Redesigning an antibody against GrpE

The target is the molecular chaperone GrpE from Rhodococcus.

Target sequence: MSPQMRERIDELIAAADVAADGPERAAATARLADLGVERLAVAPGTRFDPSRHRAVAVTPAAAPAEENLVVAMIRPGWCHEGQILRYVEVRVQVPPAQCPTPGAS

Starting antibody Fv, each chain numbered sequentially: VH: QVQLVQSGAEVVKPGASVKVSCKASGYTYYLYFFHWVRQAPGQGLEWIGSIFPIDSKTNYAQKFQGRATLTVDTSISTAYMELSRLRSDDTAVYYCTRYGVLSEYYDGVWGKGTTVTVSS VL: DIVMTQTPLSLSVTPGQPASISCKSSQSLLFSDGNSYLSWYLQKPGQSPQSLIYKASNRYSGVPDRFSGSGSGTDFTLKISRVEAEDVGVYYCGQDTYGLLTFGSGTKVEIK

Computed backbone of the complex, before any changes:
């Protein structure tokens, strides 16, 4: 990917992130798709996958079976021809012992 | 605080294998890669590979592909590194370290190292 | 495939004076999230390495504020505003993206 193409892609990603509404975001996403840039997303309840996800926040899991599940997507990720440009940013359930004390921040 | 406790020093013969352990205190399934790094006497840090405990997926440095095997036993919070067909130039201190992909909870923990001496 | 180049390879510093170490990556470490995934480590004599900086400029807990990281993309700098005797050791930069880790060759920092 050329430096000029990468800069163009990064501008469109930023536009999608700051889009004022759904149609504006969809338009930026469509422009990215025209350049071969795929949107990466994840639904709540999906198991955390470090090849596609980056945990930017954590929540204590209520039970062991819920550990390592995605609670929410914070920002979508982006990929071009198999290369990650940005991981999907997620909030993940972890064992309570690995969480900061609630309200401490 | 998380601690990484490594197994004791090893003296092994050329051609043999060694298996080093790294026990993480205080948790099991983690959102971290466990990395193995070695340092030969007087040399810099050399990455061997990484493992993600949840799915046991591994990455290896090309130099160690086919010789190093990384595993994890999540029931005892322990990661393992096995290096086969040892040579004298595999004599080094072997470290485990945790490197998080969790942007708000980086803790950068290193084990104290395991000395492996390959001696005829 | 990423190569990390550190300069200088060694550096002798009077206590209380600043020190600066350069790290250059053969590929951009800048992701579209705005972060550059570069870390700094210190190995004091006779000790295991310790982590100092992550994502180019963020100090790990307990790391003194005289340590600062800067840079983005391919060019990074670690600065020590006032070198103390306890800062002696070998400093490494390293990139960690997608569970891969590549170290620079190290910079030995000595007093005097």
């Amino acid at each position: 990917m050329s430096p000029q193409m990468r800069e163009r892609i990064d501008e469109l990603i930023a536009a999608a992130d700051v889009a004022a509404d759904g149609p504006e975001r969809a338009a930026a996403t469509a422009r990215l798709a025209d350049l071969g840039v795929e949107r990466l997303a994840v639904a709540p309840g999906t198991r955390f996958d470090p090849s596609r996800h980056r945990a930017v926040a954590v929540t204590p899991a209520a039970a062991p079976a819920e550990e390592n599940l995605v609670v929410a997507m914070i920002r979508p990720g982006w990929c071009h021809e198999g290369q990650i440009l940005r991981y999907v940013e997620v909030r993940v359930q972890v064992p309570p012992a690995q969480c900061p004390t609630p309200g401490a921040s | 605080q998380v601690q990484l406790v490594q197994s004791g020093a090893e003296v092994v013969k050329p051609g043999a294998s060694v298996k080093v352990s790294c026990k993480a205190s205080g948790y099991t399934y983690y959102l971290y890669f466990f990395h193995w790094v070695r340092q030969a006497p007087g040399q810099g840090l050399e990455w061997i590979g990484s493992i993600f405990p949840i799915d046991s997926k591994t990455n290896y440095a090309q130099k160690f592909q086919g010789r190093a095997t990384l595993t994890v036993d999540t029931s005892i919070s322990t990661a393992y590194m096995e290096l086969s067909r040892l040579r004298s130039d595999d004599t080094a201190v072997y470290y485990c370290t945790r490197y998080g992909v969790l942007s708000e909870y980086y803790d950068g923990v290193w084990g104290k190292g395991t000395t492996v001496t390959v001696s005829s | 495939d990423i190569v990390m180049t550190q300069t200088p390879l060694s550096l002798s510093v009077t206590p209380g004076q600043p020190a600066s170490i350069s790290c250059k990556s053969s590929q951009s470490l800048l992701f579209s999230d705005g972060n550059s995934y570069l870390s700094w480590y210190l190995q004091k004599p006779g000790q295991s390495p310790q982590s100092l900086i992550y994502k180019a400029s963020n100090r790990y807990s307990g790391v003194p504020d005289r340590f600062s990281g800067s840079g983005s993309g391919t060019d990074f700098t670690l600065k020590i505003s006032r070198v103390e005797a306890e800062d002696v050791g070998v400093y490494y930069c390293g990139q960690d993206t997608y569970g891969l880790l590549t170290f620079g060759s190290g910079t030995k920092v000595e007093i005097k």

All structures and outcomes here are computed predictions, and none has been checked by experiment.

Problem: Take H:F52Y, in CDR-H2 of the starting design (H: and L: mark the antibody's heavy and light chains, and unprefixed residues belong to GrpE). What does one added hydroxyl do?

Solution: Predicted binding is weaker. H:F52 has no steady contact with the target, and with tyrosine there the model cannot place the antibody with confidence. The contacts do not explain the loss. We keep the starting design.

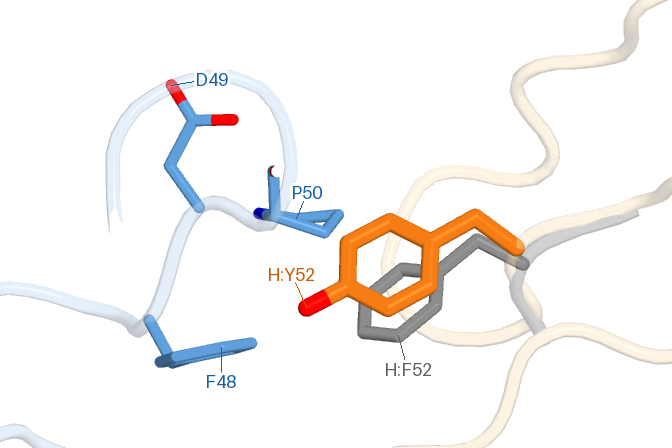
H:F52Y laid onto the starting pose near F48, D49 and P50, with the old side chain gray, the new one orange and target residues blue. Here and below, any dashes link polar atoms that lie close in one sampled model; the text counts only contacts that most of the models share.

Problem: What happens if we combine H:L31F in CDR-H1, H:I54L in CDR-H2 and L:T97N in CDR-L3?

Solution: Predicted binding is stronger, and this becomes the best design so far. H:L31 lay against F48 and V92; phenylalanine keeps both and also reaches N68 and V94, as a broad ring might on a largely nonpolar patch. H:L54 meets N68 and L:N97 grazes R54 and Y87, where neither predecessor had a steady contact.

The pose also shifts, so that L:Y98 now rests on P50 and R54 and hydrogen-bonds to the backbone of H53. Since the changes arrive together, we cannot credit any one of them. All three are carried forward.

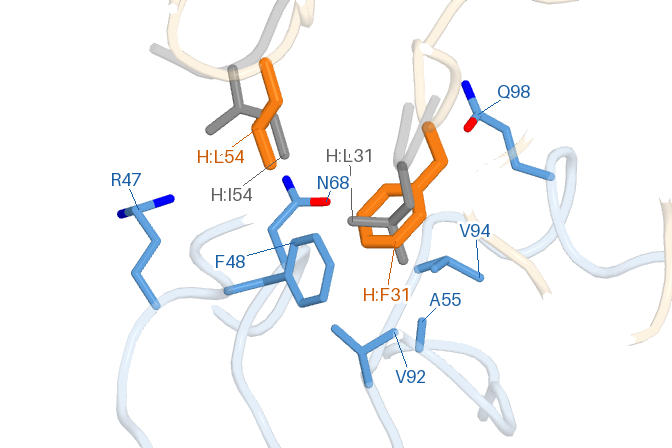
H:L31F and H:I54L, with target residues including F48, N68, V92 and V94.

Problem: Now try L:Y37N in CDR-L1. How does a small amide compare with the ring?

Solution: The candidate is predicted to bind far more weakly. L:Y37 lies against R54, and with asparagine no reliable pose emerges. An aromatic face is a good partner for arginine's long, flat-ended side chain, and asparagine probably offers too little surface. Tyrosine stays.

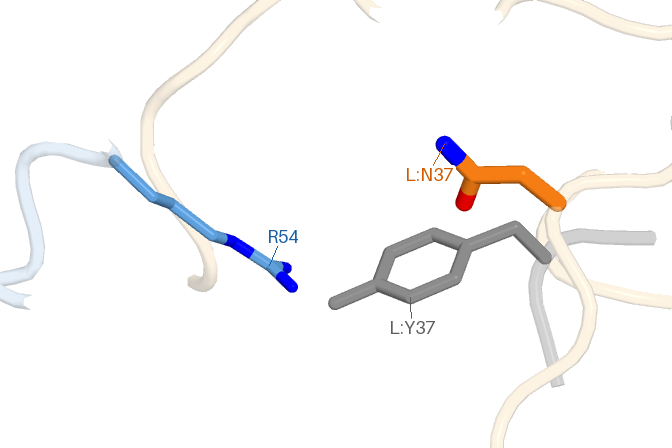
L:Y37N beside the target's R54.

Problem: In the same loop, what would you expect from L:S32R?

Solution: Predicted binding is much weaker. L:S32 hydrogen-bonds to D10 and nestles against L85, with which it also forms a backbone-to-backbone hydrogen bond. Arginine might seem a natural partner for D10, yet the model finds no convincing complex. With the backbones so close, there may be little room for a long side chain. We keep serine.

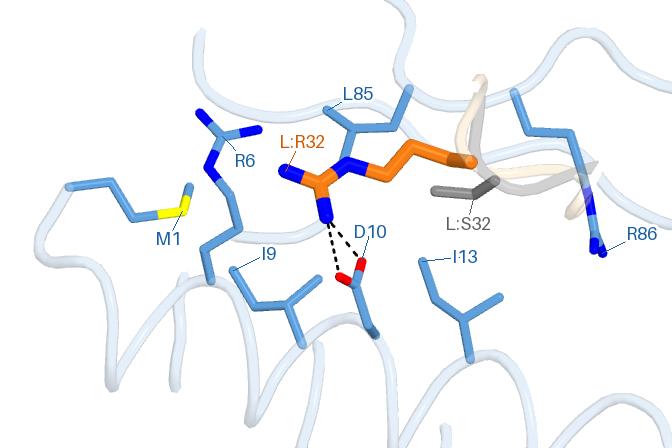
L:S32R among target residues including R6, D10, L85 and R86.

Problem: How does the best design so far respond to H:F52L, L:D33P in CDR-L1 and L:Y98H in CDR-L3, all at once?

Solution: Predicted binding becomes far weaker. In the shifted pose, H:F52 covers F48 and P50. L:D33 leans on R86, though it sits near the like charge of E89, and L:Y98 touches P50, H53, R54 and Y87. The candidate has no dependable pose. Leucine removes a ring, and proline could distort the backbone next to L:S32, but this candidate cannot separate the causes. None of the changes is kept.

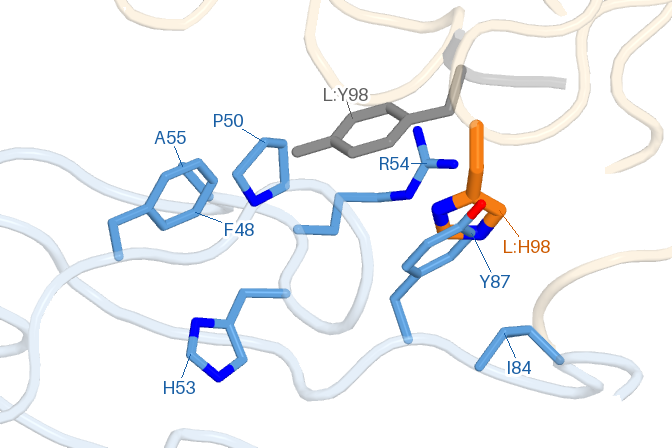
L:Y98H laid onto the earlier pose, near P50, H53, R54 and Y87.

Problem: What about H:F31D, which puts a charge in CDR-H1?

Solution: Much weaker binding is predicted. H:F31 sits on F48, N68, V92 and V94, and with aspartate the antibody's placement becomes uncertain. Both leucine and phenylalanine make contact here, which suggests that the patch wants a nonpolar partner. A carboxylate would shed water with no positive charge among those residues to compensate. Phenylalanine remains.

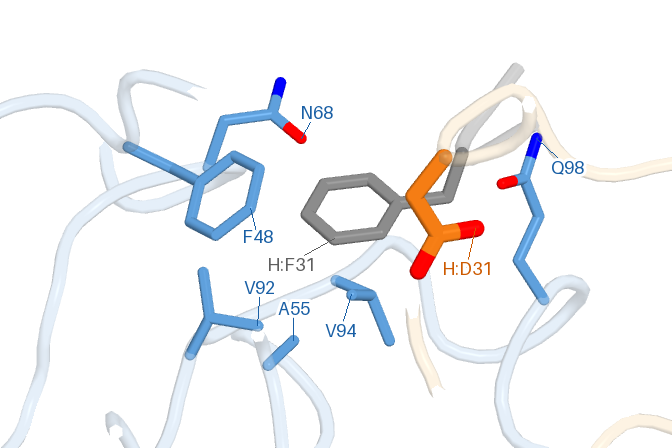
H:F31D laid onto the earlier pose, near F48, N68, V92 and V94.

Problem: Suppose we make L:Y98H on its own. What then?

Solution: Predicted binding is about the same. Histidine keeps tyrosine's packing with R54 and Y87 and its hydrogen bond to the H53 backbone. It trades packing on P50 and H53 for a hydrogen bond to the P50 backbone. Elsewhere, H:V101 meets F48 and L:N97 hydrogen-bonds to R54.

Either ring can both pack and donate a hydrogen bond, which may be what this site needs. The earlier triple change therefore probably owes its loss to H:F52L, L:D33P or the combination. With no clear gain, we retain tyrosine.

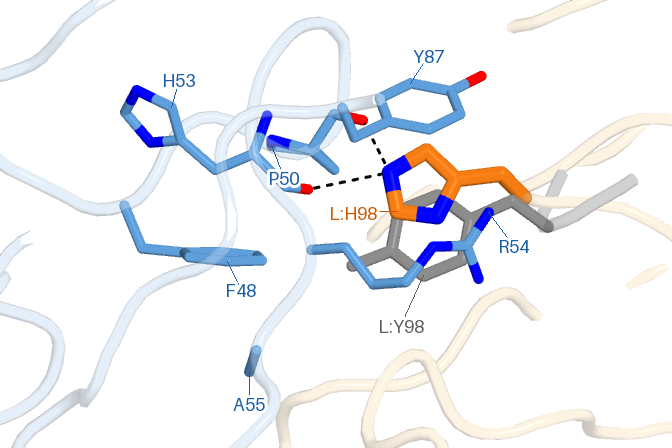
L:Y98H with the target's P50, H53, R54 and Y87.

Problem: Return to H:F52Y, this time in the best design so far. What is your guess?

Solution: Predicted binding is essentially unchanged. Tyrosine covers F48 and P50 just as phenylalanine does, and nearby H:K57 gains a salt bridge to D49 without a net benefit. This same change weakened predicted binding in the starting design, so its effect seems to depend on the surrounding residues and pose. H:F52 stays.

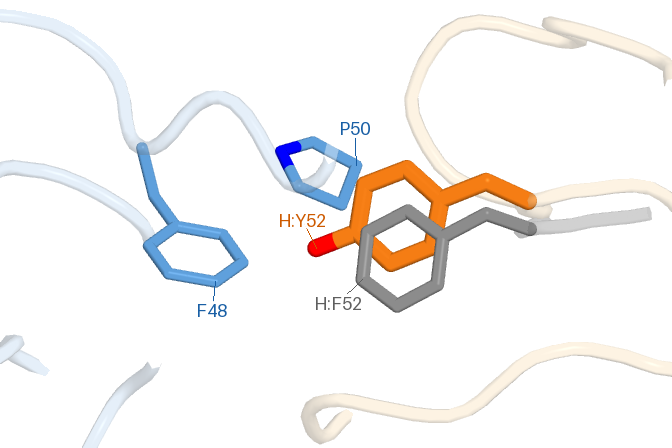
H:F52Y beside the target's F48 and P50.

Problem: How does the neutral amide of L:S32Q fare?

Solution: Predicted binding is far weaker. Serine's links to D10 and L85 give way to a complex the model cannot settle. Glutamine can form hydrogen bonds and carries no charge, so length is the likelier fault it shares with arginine. We discard the change.

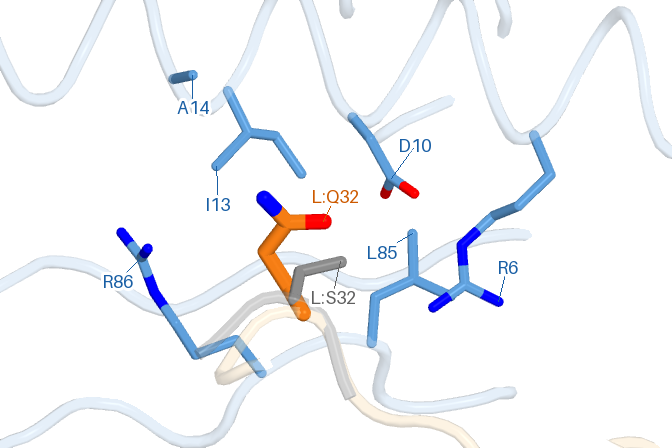
L:S32Q among target residues including R6, D10, I13 and L85.

Problem: Consider H:Y29S in CDR-H1 together with H:L54S and L:N97Y. Which way does this go?

Solution: Here the prediction is for much weaker binding. Beforehand, H:Y29 only brushes Q98, H:L54 rests on N68, and L:N97 lightly touches R54 and Y87. Afterwards there is no trustworthy pose. The serines remove packing surface and the new tyrosine may crowd its neighbors, but we cannot single out a cause. The set is dropped.

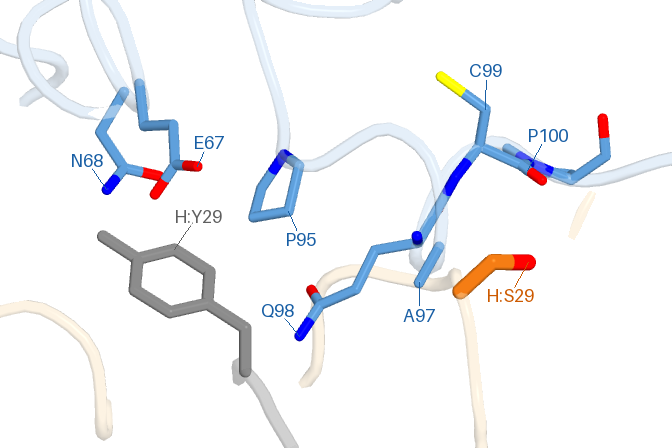
H:Y29S laid onto the earlier pose, near target residues including N68, P95 and Q98.

Problem: Next comes L:Y37K. What does a long, charged side chain do in that position?

Solution: It makes predicted binding far weaker. Tyrosine's contact with R54 is again replaced by an uncertain pose. Lysine could repel the arginine, but neutral asparagine also fares badly, so loss of the ring is the simpler explanation for both. L:Y37 is retained.

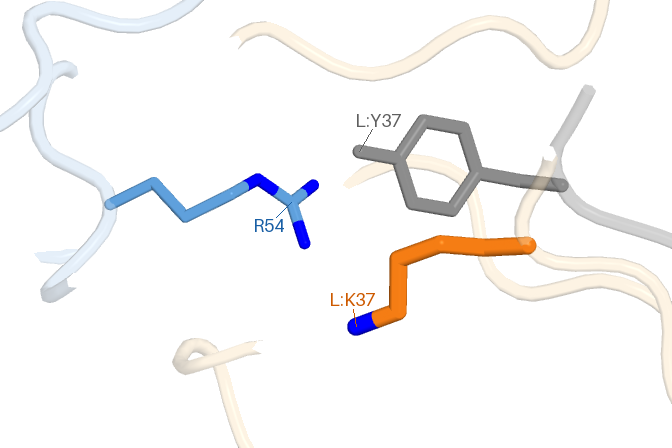
L:Y37K laid onto the earlier pose, beside R54.

Problem: What follows from H:D55G in CDR-H2, H:Y105F in CDR-H3 and L:S32N together?

Solution: The model predicts weaker binding. Glycine relieves the closeness of H:D55 to the like-charged D49 but gives up its packing on P50, which H:K57 now touches. H:F105 rests on P100 as tyrosine did. L:N32 still hydrogen-bonds to D10 and adds a hydrogen bond to R86 and packing on I13, yet loses both the packing and the backbone bond with L85.

Meanwhile H:L102 parts from V58, and L:D33 from R86. Losing L85 fits the idea that position L:32 favors a small residue, although the other changes may share the blame. The best design so far stands.

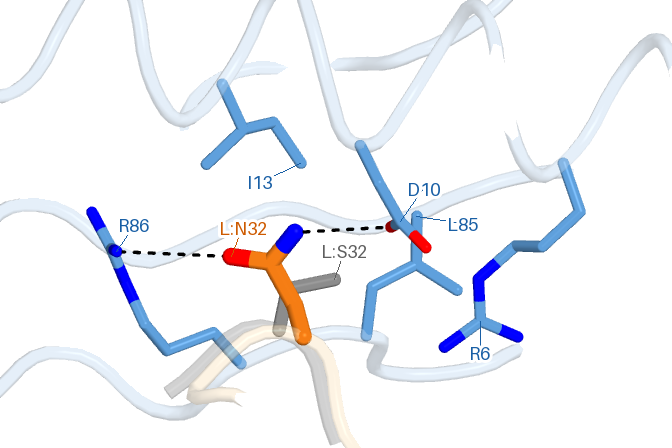
L:S32N with the target's R6, D10, I13, L85 and R86.

Problem: Staying in CDR-H3, what do you make of H:S103E?

Solution: Predicted binding is stronger. Neither serine nor glutamate touches the target steadily. The new contacts are in the light chain, where L:N97 hydrogen-bonds to R54 and L:Y98 to the backbone of A55. The effect may be indirect, perhaps through the shape of the loop, but the contacts do not show how. H:E103 joins the best design so far.

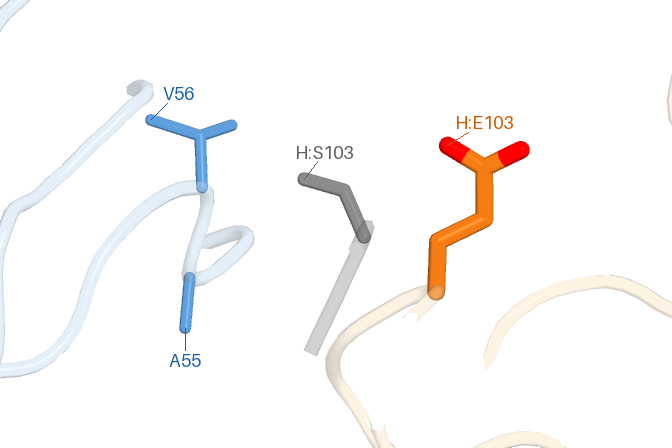
H:S103E near the target's A55 and V56.

Problem: Next door, H:L102I only moves a branch in the side chain. What is the effect?

Solution: This candidate is predicted to bind more strongly. Leucine lies on V56 and V58, whereas isoleucine lies on A55 and V58. Both are nonpolar and equal in size, so branching nearer the backbone probably fits this strand better. We carry H:I102 forward.

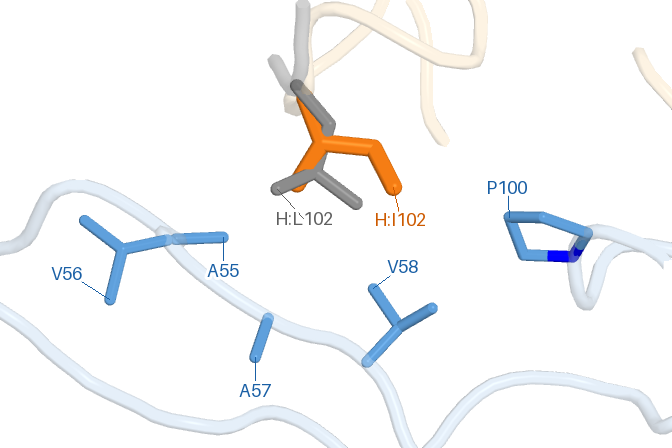
H:L102I beside the target's A55, V56, A57 and V58.

Problem: What does a hydroxyl do in CDR-H1, with H:F33Y?

Solution: Weaker binding is predicted. Either ring sits on P50, and the hydroxyl finds no hydrogen-bond partner on the target. H:F31 regains contact with F48 and V92, but H:V101 loses A55 and L:Y98 loses F48. The extra atom may nudge the neighbors into a poorer fit. We keep phenylalanine.

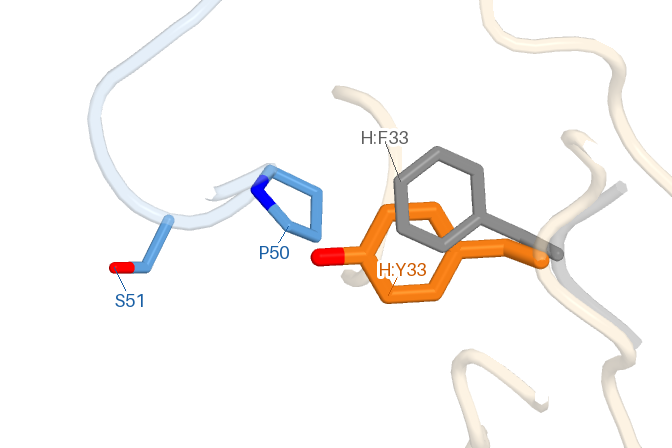
H:F33Y near the target's P50 and S51.

The best design overall carries H:L31F, H:I54L, H:L102I, H:S103E and L:T97N. Its modelled interface is confident, and its predicted binding is far stronger than that of the starting design.

Final sequence: VH: QVQLVQSGAEVVKPGASVKVSCKASGYTYYFYFFHWVRQAPGQGLEWIGSIFPLDSKTNYAQKFQGRATLTVDTSISTAYMELSRLRSDDTAVYYCTRYGVIEEYYDGVWGKGTTVTVSS VL: DIVMTQTPLSLSVTPGQPASISCKSSQSLLFSDGNSYLSWYLQKPGQSPQSLIYKASNRYSGVPDRFSGSGSGTDFTLKISRVEAEDVGVYYCGQDNYGLLTFGSGTKVEIK

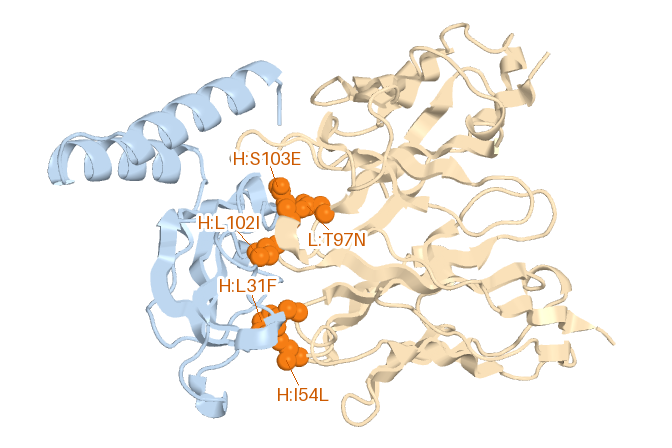
The whole final complex, with the target pale blue, the antibody pale orange and the side chains that differ from the start as orange spheres.

So what does GrpE want from a binder? The predictions favor nonpolar and aromatic cover across its strands and loops: phenylalanine at H:31 against N68, V94 and P95, phenylalanine at H:33 on P50, a ring at H:52 over F48 and P50, and isoleucine at H:102 against A55 and V58. Around R54, they favor tyrosine at L:37 and a hydrogen-bonding ring, tyrosine or histidine, at L:98, with L:N97 bonding alongside. At L:32 they favor a small serine that reaches R6 and D10 while its backbone pairs with L85. Glutamate at H:103 is favored without any steady contact of its own.

They argue against a negative charge at H:31, long side chains at L:32, giving up the ring at L:37 and adding a hydroxyl at H:33.